Designing a minibinder against a non-canonical purine NTP pyrophosphatase

A tryptophan on one of the target's helices was the landmark of this site, with a second tryptophan next to it and phenylalanine, methionine and leucine side chains nearby. The target was a non-canonical purine NTP pyrophosphatase from the Parcubacteria group, or possibly one domain of it, and the binder was a helical protein of 73 residues.

Target sequence: MKKLVFVTQNKYKLEDARRLLPEFEIAHVDFDVPEIQSLDPKDIIAHKLSYAYEKIGKPCFVMDSSLLLACLNGMPGPFIKWWFEKTVGEEKTCAIATFFGERGITWINMLGYFDGRDTHYLEETLNGTLPETPRGTDGYHWDTIFIPHGETETFAEMGFERKQQYAPTKKLFHRLRDIAI

Starting binder: MDKEEEVFEAVVKDFNIKNEKVKKQLKKIIDFFGDKMSSDELYKAASLIAYAVDDDLRSNPKTLKEIKKLMKS

Computed backbone of the complex, before any changes:
């Protein structure tokens, strides 16, 4: 069984990686990555990957998510942990969309992979809308406030199996699998 | 002066916000959320929202540096 090293502080992403990549042994390394001056997801993932492989000295992969609110011209962007856990939260995020009269959102999910010689960068996006209030109990992070286009339920209402029909995370892991074989 | 007005005036002053449409939006949002956040939380969230909705702030690289500094505190 081929081994992959996932450098992350997010236990839910680690659980997803193990569940969605059963053909790999997913080893976990947990450390903090210094912040950079860019809001560009490509810059952020490249910095995160470079820091990770310099620190551990072997093949590894990283992920980074951004949530872009149309009503806020793409903010909070990469600052999702600060936005949801430290300040605004899910309920107020929905209320902000109501205030501005615009509920469009985009999830950009980035994956960086160092194979021991070269770096690989993968991007997947998903468009959706915010509900008026958070709904559902399954999942993690913004699952209670993300309705993928084509649906009426949040990810937290759908549950894991239906979420994977849309989720950028699954698509990225499968693309990683295709590179790392 | 109450918490909401103090935060509004501080954000406008600290970021030199001149756009009247942006100021009106910011004041309404601060008033709406004021009783749900501490002054520090409200200032930080309001600063990010101002950055998001004000084209002049987004075009100024010093503003992003200040926003990131706020997120460390």
């Amino acid at each position: 069984m081929k081994k992959l090293v996932f450098v992350t502080q997010n236990k839910y992403k680690l659980e997803d990686a193990r569940r969605l990549l059963p053909e790999f042994e997913i080893a976990h390394v947990d450390f903090d990555v210094p912040e950079i001056q860019s809001l560009d997801p490509k810059d952020i993932i490249a910095h995160k990957l470079s820091y990770a492989y310099e620190k551990i000295g072997k093949p590894c992969f990283v992920m980074d998510s951004s949530l872009l609110l149309a009503c806020l011209n793409g903010m909070p962007g990469p600052f999702i942990k600060w936005w949801f856990e430290k300040t605004v939260g899910e309920e107020k995020t929905c209320a902000i969309a109501t205030f501005f009269g615009e509920r469009g959102i985009t999830w950009i999910n980035m994956l960086g992979y160092f194979d021991g010689r070269d770096t690989h960068y993968l991007e997947e996006t998903l468009n959706g809308t915010l509900p008026e209030t958070p709904r559902g109990t399954d999942g993690y992070h913004w699952d209670t406030i993300f309705i993928p286009h084509g649906e009426t339920e949040t990810f937290a209402e759908m549950g894991f199996e239906r979420k994977q029909q849309y989720a950028p995370t699954k698509k990225l892991f499968h693309r990683l699998r295709d590179i790392a074989i | 002066m109450d918490k909401e007005e103090e935060v509004f005036e501080a954000v406008v002053k600290d970021f030199n916000i001149k756009n009247e449409k942006v100021k009106k939006q910011l004041k309404k949002i601060i008033d709406f959320f004021g009783d749900k956040m501490s002054s520090d939380e409200l200032y930080k969230a309001a600063s990010l929202i101002a950055y998001a909705v004000d084209d002049d702030l987004r075009s100024n690289p010093k503003t992003l540096k200040e926003i990131k500094k706020l997120m460390k505190s």

All structures and changes in binding described here were computed, and none was measured.

In the starting model, that tryptophan, W82, was met by the binder's K44 and L48 from helix 3 and M71 from helix 5. Helix 2 of the binder lay along the target's K92, A95, I96, F99 and F100, while helix 5 also reached the target loop containing Q37 and L39. Each mutant carried a single replacement and was compared with the incumbent, the best design up to that point. Replacement positions always refer to the binder.

1. M to L at position 37 was predicted to be neutral. In the loop after helix 2, the methionine had rested against the target's V88 and K92, whereas the shorter, branched leucine only grazed T87 and K92. Elsewhere the binder's F32 settled against target A95, and its K44 and L48 lost touch with W82. These shifts may have offset one another or simply mattered little. The starting design remained the incumbent.

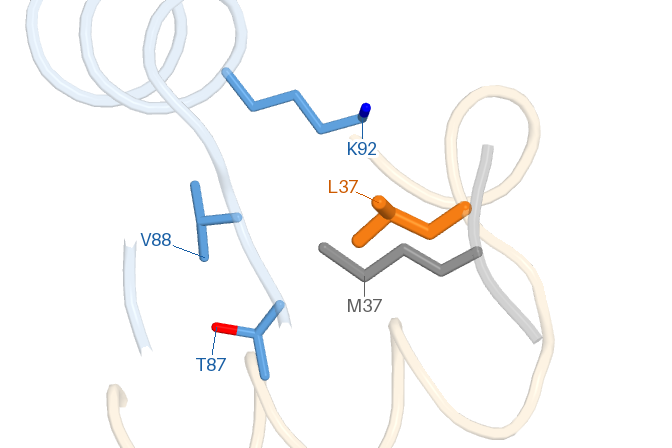
M to L at binder position 37 near target T87, V88 and K92, with the old side chain gray, the new one orange and target residues blue. The close-ups each come from a single predicted structure, whose polar contacts are dashed; some don't hold up in repeat predictions, and the text doesn't count them.

2. F to Q at position 32 ranked higher. This helix 2 phenylalanine had only brushed the target's A95, and the glutamine made similarly faint contact with F99. The binder's V53 gained a contact with target F100, while its Y51 lost one with L39. A large aromatic ring earns little when it has almost nothing to lie against, so a flexible polar side chain may have suited this edge of the interface better. The mutant became the incumbent, and Q32 was carried forward.

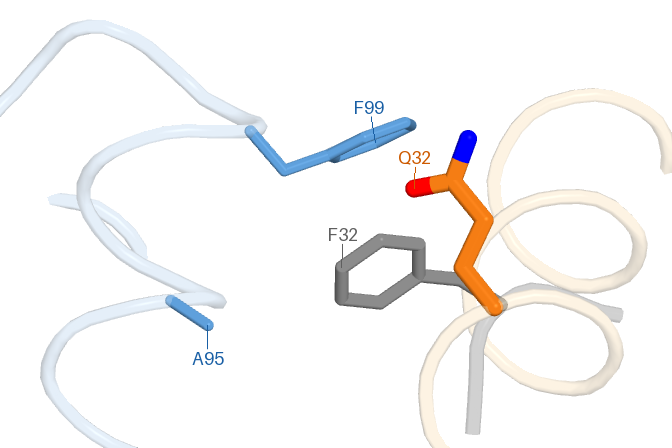
F to Q at binder position 32, with target A95 and F99.

3. D to F at position 35 was predicted to be deleterious. The aspartate, also in helix 2, had been just within reach of the target's K92, and the phenylalanine found no lasting partner on the target. A plausible reading is that a weak attraction between opposite charges was exchanged for an exposed hydrophobic ring. The aspartate was retained.

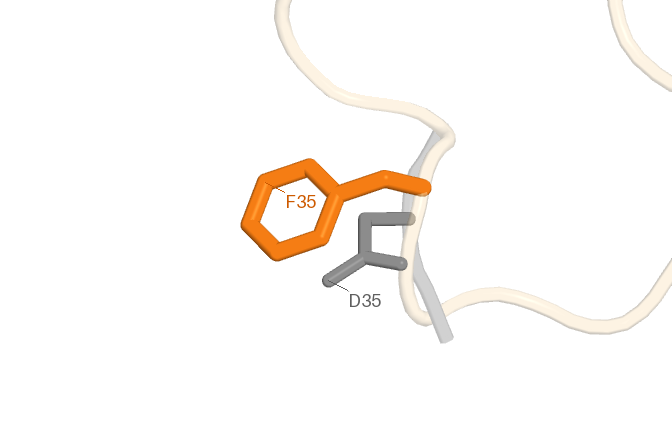
D to F at binder position 35, with no target residue near enough to be drawn.

4. With K to L at position 68, predicted binding was improved. From helix 5, the lysine had formed hydrogen bonds to the target backbone at I36, Q37 and S38 while lying against Q37 and F79. Leucine gave up the hydrogen bonds but kept the contacts with Q37 and F79. Hydrogen bonds at an interface must repay the cost of stripping water from their partners, which is high for a charged group. Leucine probably supplied the useful nonpolar surface beside F79 without that cost. This mutant, carrying Q32 and L68, became the incumbent.

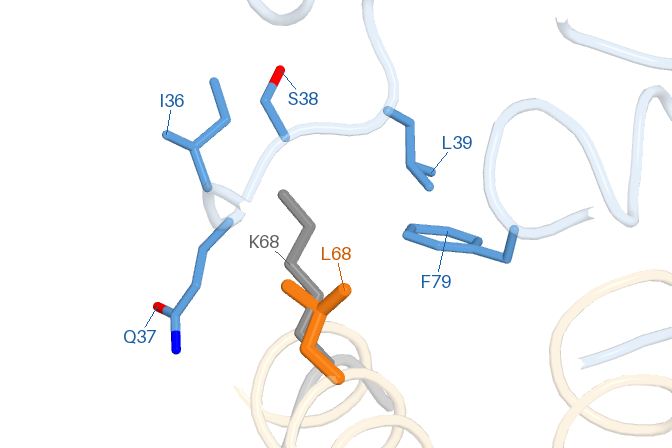
K to L at binder position 68, with target I36, Q37, S38, L39 and F79.

5. K to L at position 65 was predicted to be severely damaging. Both side chains, about one turn along helix 5 from position 68, merely skimmed the target's Q37, and the binder's E41 gained a contact with T87. These contacts did not explain so large a loss. They did show that the same exchange of lysine for leucine could fare very differently at neighbouring sites, perhaps because this leucine had no hydrophobic partner on the target. K65 stayed.

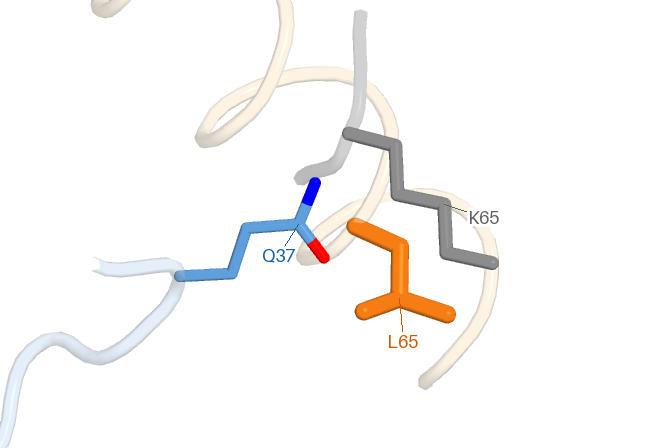
K to L at binder position 65, with target Q37.

6. R to H at position 58 ranked far lower. The arginine in helix 4 had leaned on the target's loop residue N73. Histidine kept that contact and added a hydrogen bond to the same residue, so the contacts alone gave no reason for the decline. Arginine's length or positive charge may have mattered, since histidine is shorter and mostly uncharged at neutral pH. The incumbent kept R58.

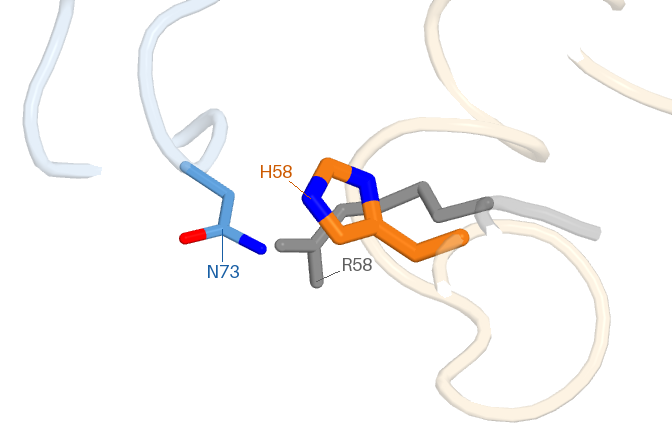
R to H at binder position 58, with target N73.

7. I to L at position 29 was predicted to be strongly advantageous. Before and after, this helix 2 side chain sat against the target's F99 and F100. The differences appeared around it: the binder's I49 left W83 for the target's L72 and F100, and its K36 came to rest against K92. Leucine has the same atoms as isoleucine but branches farther from the backbone and is more at home in a helix. It may therefore have let helices 2 and 3 sit more snugly around the phenylalanine pair. L29 joined Q32 and L68 in the new incumbent.

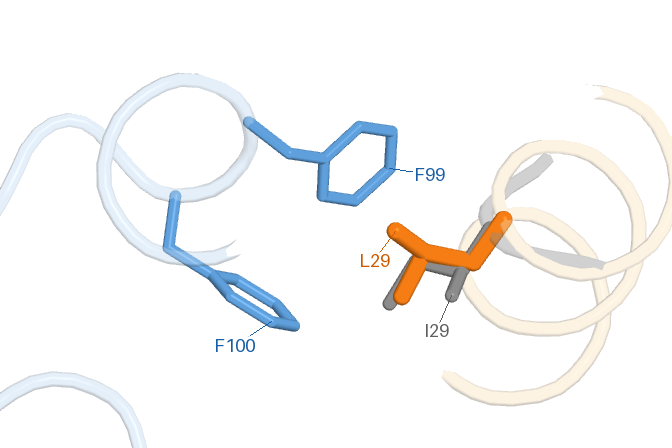
I to L at binder position 29, with target F99 and F100.

8. L to F at position 64 reduced predicted binding. The leucine in helix 5 had met the target's L39, and the phenylalanine touched S38 as well. The wider footprint brought no benefit, possibly because a rigid ring fitted this loop less comfortably or covered a polar serine without offering it a hydrogen bond. The leucine was kept.

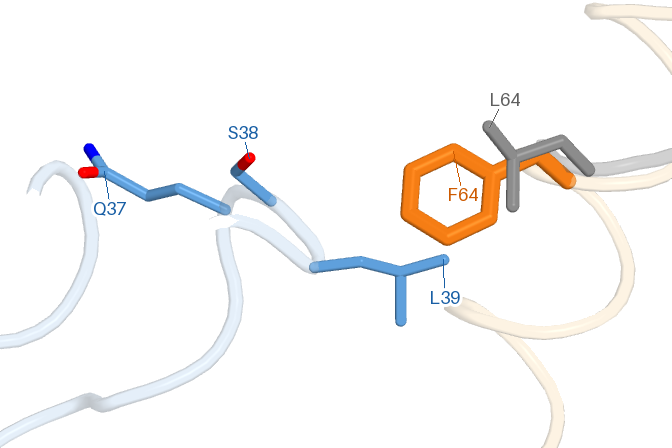
L to F at binder position 64, with target Q37, S38 and L39.

9. E to K at position 66 left predicted binding unchanged. Neither side chain at this helix 5 position engaged the target in any consistent way. Both residues are comfortable on a helix surface, which probably explains why even a reversal of charge passed unnoticed. The incumbent stood.

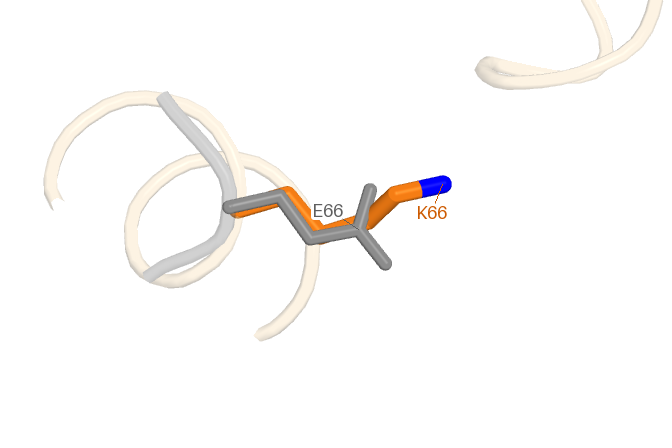
E to K at binder position 66, with no target residue within drawing range.

10. D to T at position 2 was predicted to be neutral. This loop position at the binder's amino terminus had no regular contact with the target as either residue. Exchanging small polar side chains away from the interface would be expected to do little, and the replacement was not carried forward.

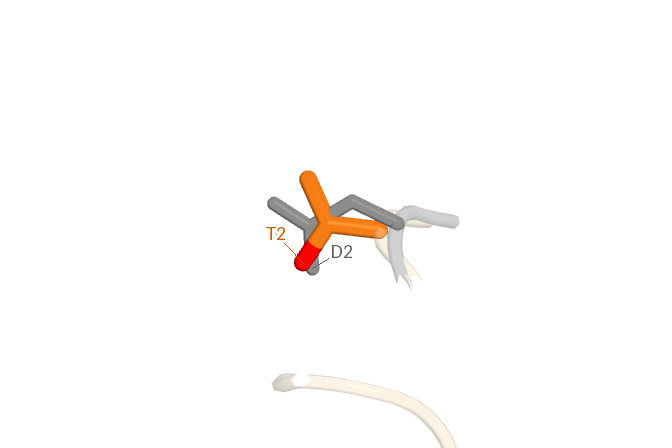
D to T at binder position 2, with no target residue close enough to show.

11. K to E at position 72 ranked neither higher nor lower. Near the end of helix 5, the lysine had lain against the target's E35. The glutamate instead touched the target's Q37 and formed a hydrogen bond with it. One polar partner seems to have been about as good as another at this margin of the site, and K72 remained.

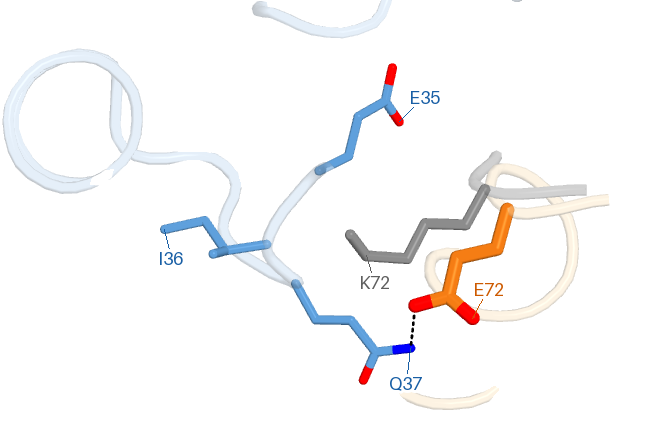
K to E at binder position 72, with target E35, I36 and Q37.

12. K to W at position 36 was predicted to be tolerated, without a gain. The lysine in helix 2 had contacted the target's K92, and the tryptophan extended across K92 and A95. The binder's M37 picked up V88, while its Q25 lost F99. Whatever the larger ring added may have been cancelled by that loss or by its own partial exposure. The incumbent did not change.

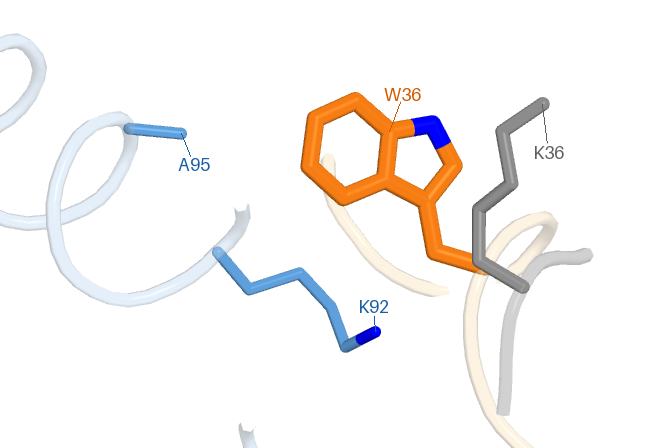
K to W at binder position 36, with target K92 and A95.

13. For M to I at position 71, predicted binding was unchanged. The methionine in helix 5 had reached the target's M75, F79 and W82. The shorter isoleucine no longer reached M75 but still met both aromatic residues. This suggested that nonpolar contact with F79 and W82 was sufficient here, and that either shape could provide it. The methionine stayed.

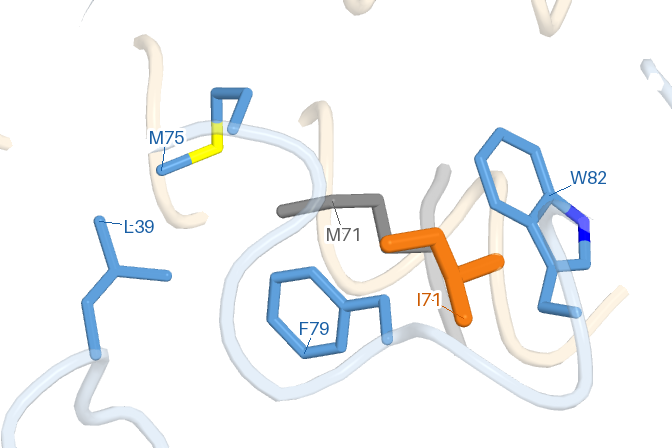
M to I at binder position 71, with target L39, M75, F79 and W82.

14. K to Q at position 44 was predicted to be neutral. The lysine in helix 3 had stretched along the target's W82 and T87. Glutamine preserved both contacts and added a hydrogen bond to W82. The methylene groups common to both side chains may have done most of the work, with the charge and the new bond making little net difference. K44 was retained.

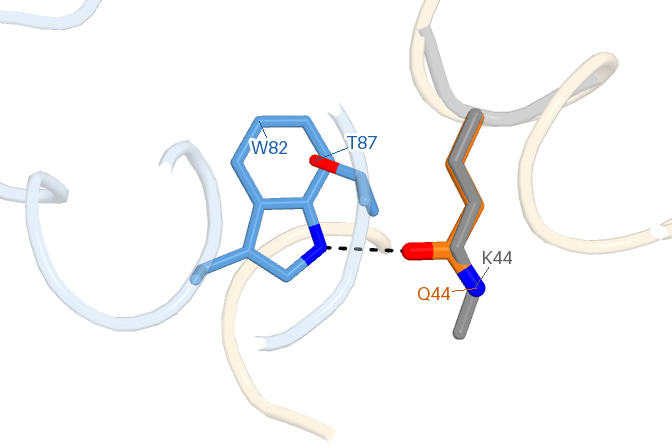
K to Q at binder position 44, with target W82 and T87.

15. Q to H at position 32 was predicted to be highly deleterious. Glutamine had only skirted the target's A95 and F99, whereas histidine pressed against F99. Along the same helix, the binder's Q25 lost F99 and its F33 and K36 lost K92, although Y51 in helix 3 regained L39. The ring may have made its own contact at the expense of the seating of helix 2. Together with the original phenylalanine, this suggested that rings suited the position less well than a flexible amide. Q32 remained in place.

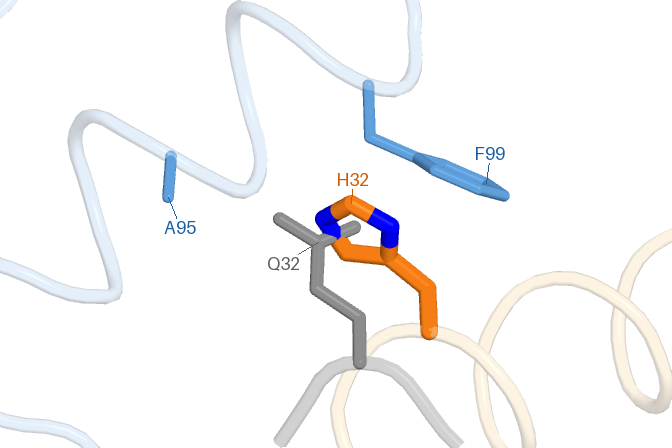
Q to H at binder position 32, with target A95 and F99.

16. L to I at position 70 ranked lower. The leucine in helix 5 had taken part in a backbone hydrogen bond with the target's W82, and with isoleucine this position lost its hold on the target. The binder's K65 gained a contact with Q37, and its K36 lost K92. Since isoleucine branches close to the backbone, it may have disturbed the local helix geometry that the hydrogen bond required. The replacement was not kept.

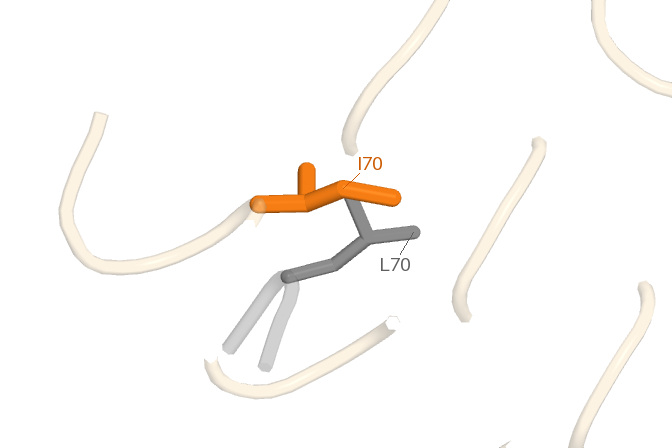
L to I at binder position 70, with no target residue near enough to appear.

The best design overall was mutant 7, which combined I to L at position 29, F to Q at position 32 and K to L at position 68. It ranked far higher than the starting design, and its interface was predicted with confidence.

Final binder: MDKEEEVFEAVVKDFNIKNEKVKKQLKKLIDQFGDKMSSDELYKAASLIAYAVDDDLRSNPKTLKEILKLMKS

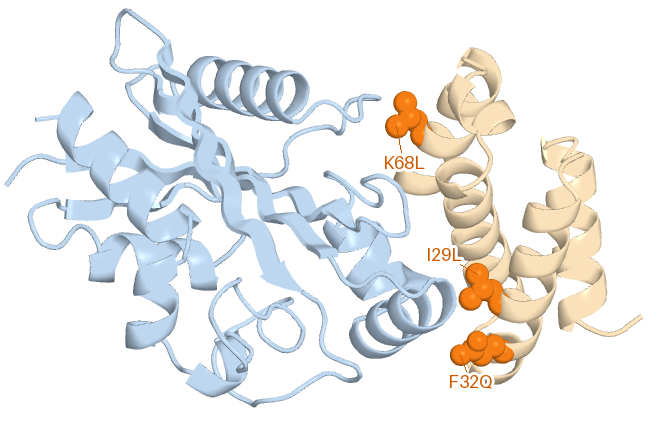
The whole final complex, with the target pale blue, the binder pale orange and the side chains that differ from the start as orange spheres.

For this target, the predictions favored well-fitted nonpolar side chains against the aromatic surfaces. Leucine was preferred at binder position 29, facing the target's F99 and F100, and at position 68, beside F79. Leucine also did better than the alternatives tried at position 64, against L39, and at position 70, where a backbone hydrogen bond reached W82. Methionine or isoleucine served at position 71. The binder's F33, L48, I49, A52 and V53 carried much of the remaining modelled interface, covering the target's L72, M75, W82, W83, I96 and F100, although they were never varied.

Around this core, the predictions favored polar side chains: glutamine at position 32, aspartate at 35, arginine at 58 and lysine at 65. Positions 2, 36, 37, 44, 66 and 72 accepted the replacements tried. The changes to avoid were rings at positions 32, 35, 58 and 64, leucine at 65 and isoleucine at 29 or 70. An extra hydrogen bond or a larger side chain was not in itself enough to improve predicted binding.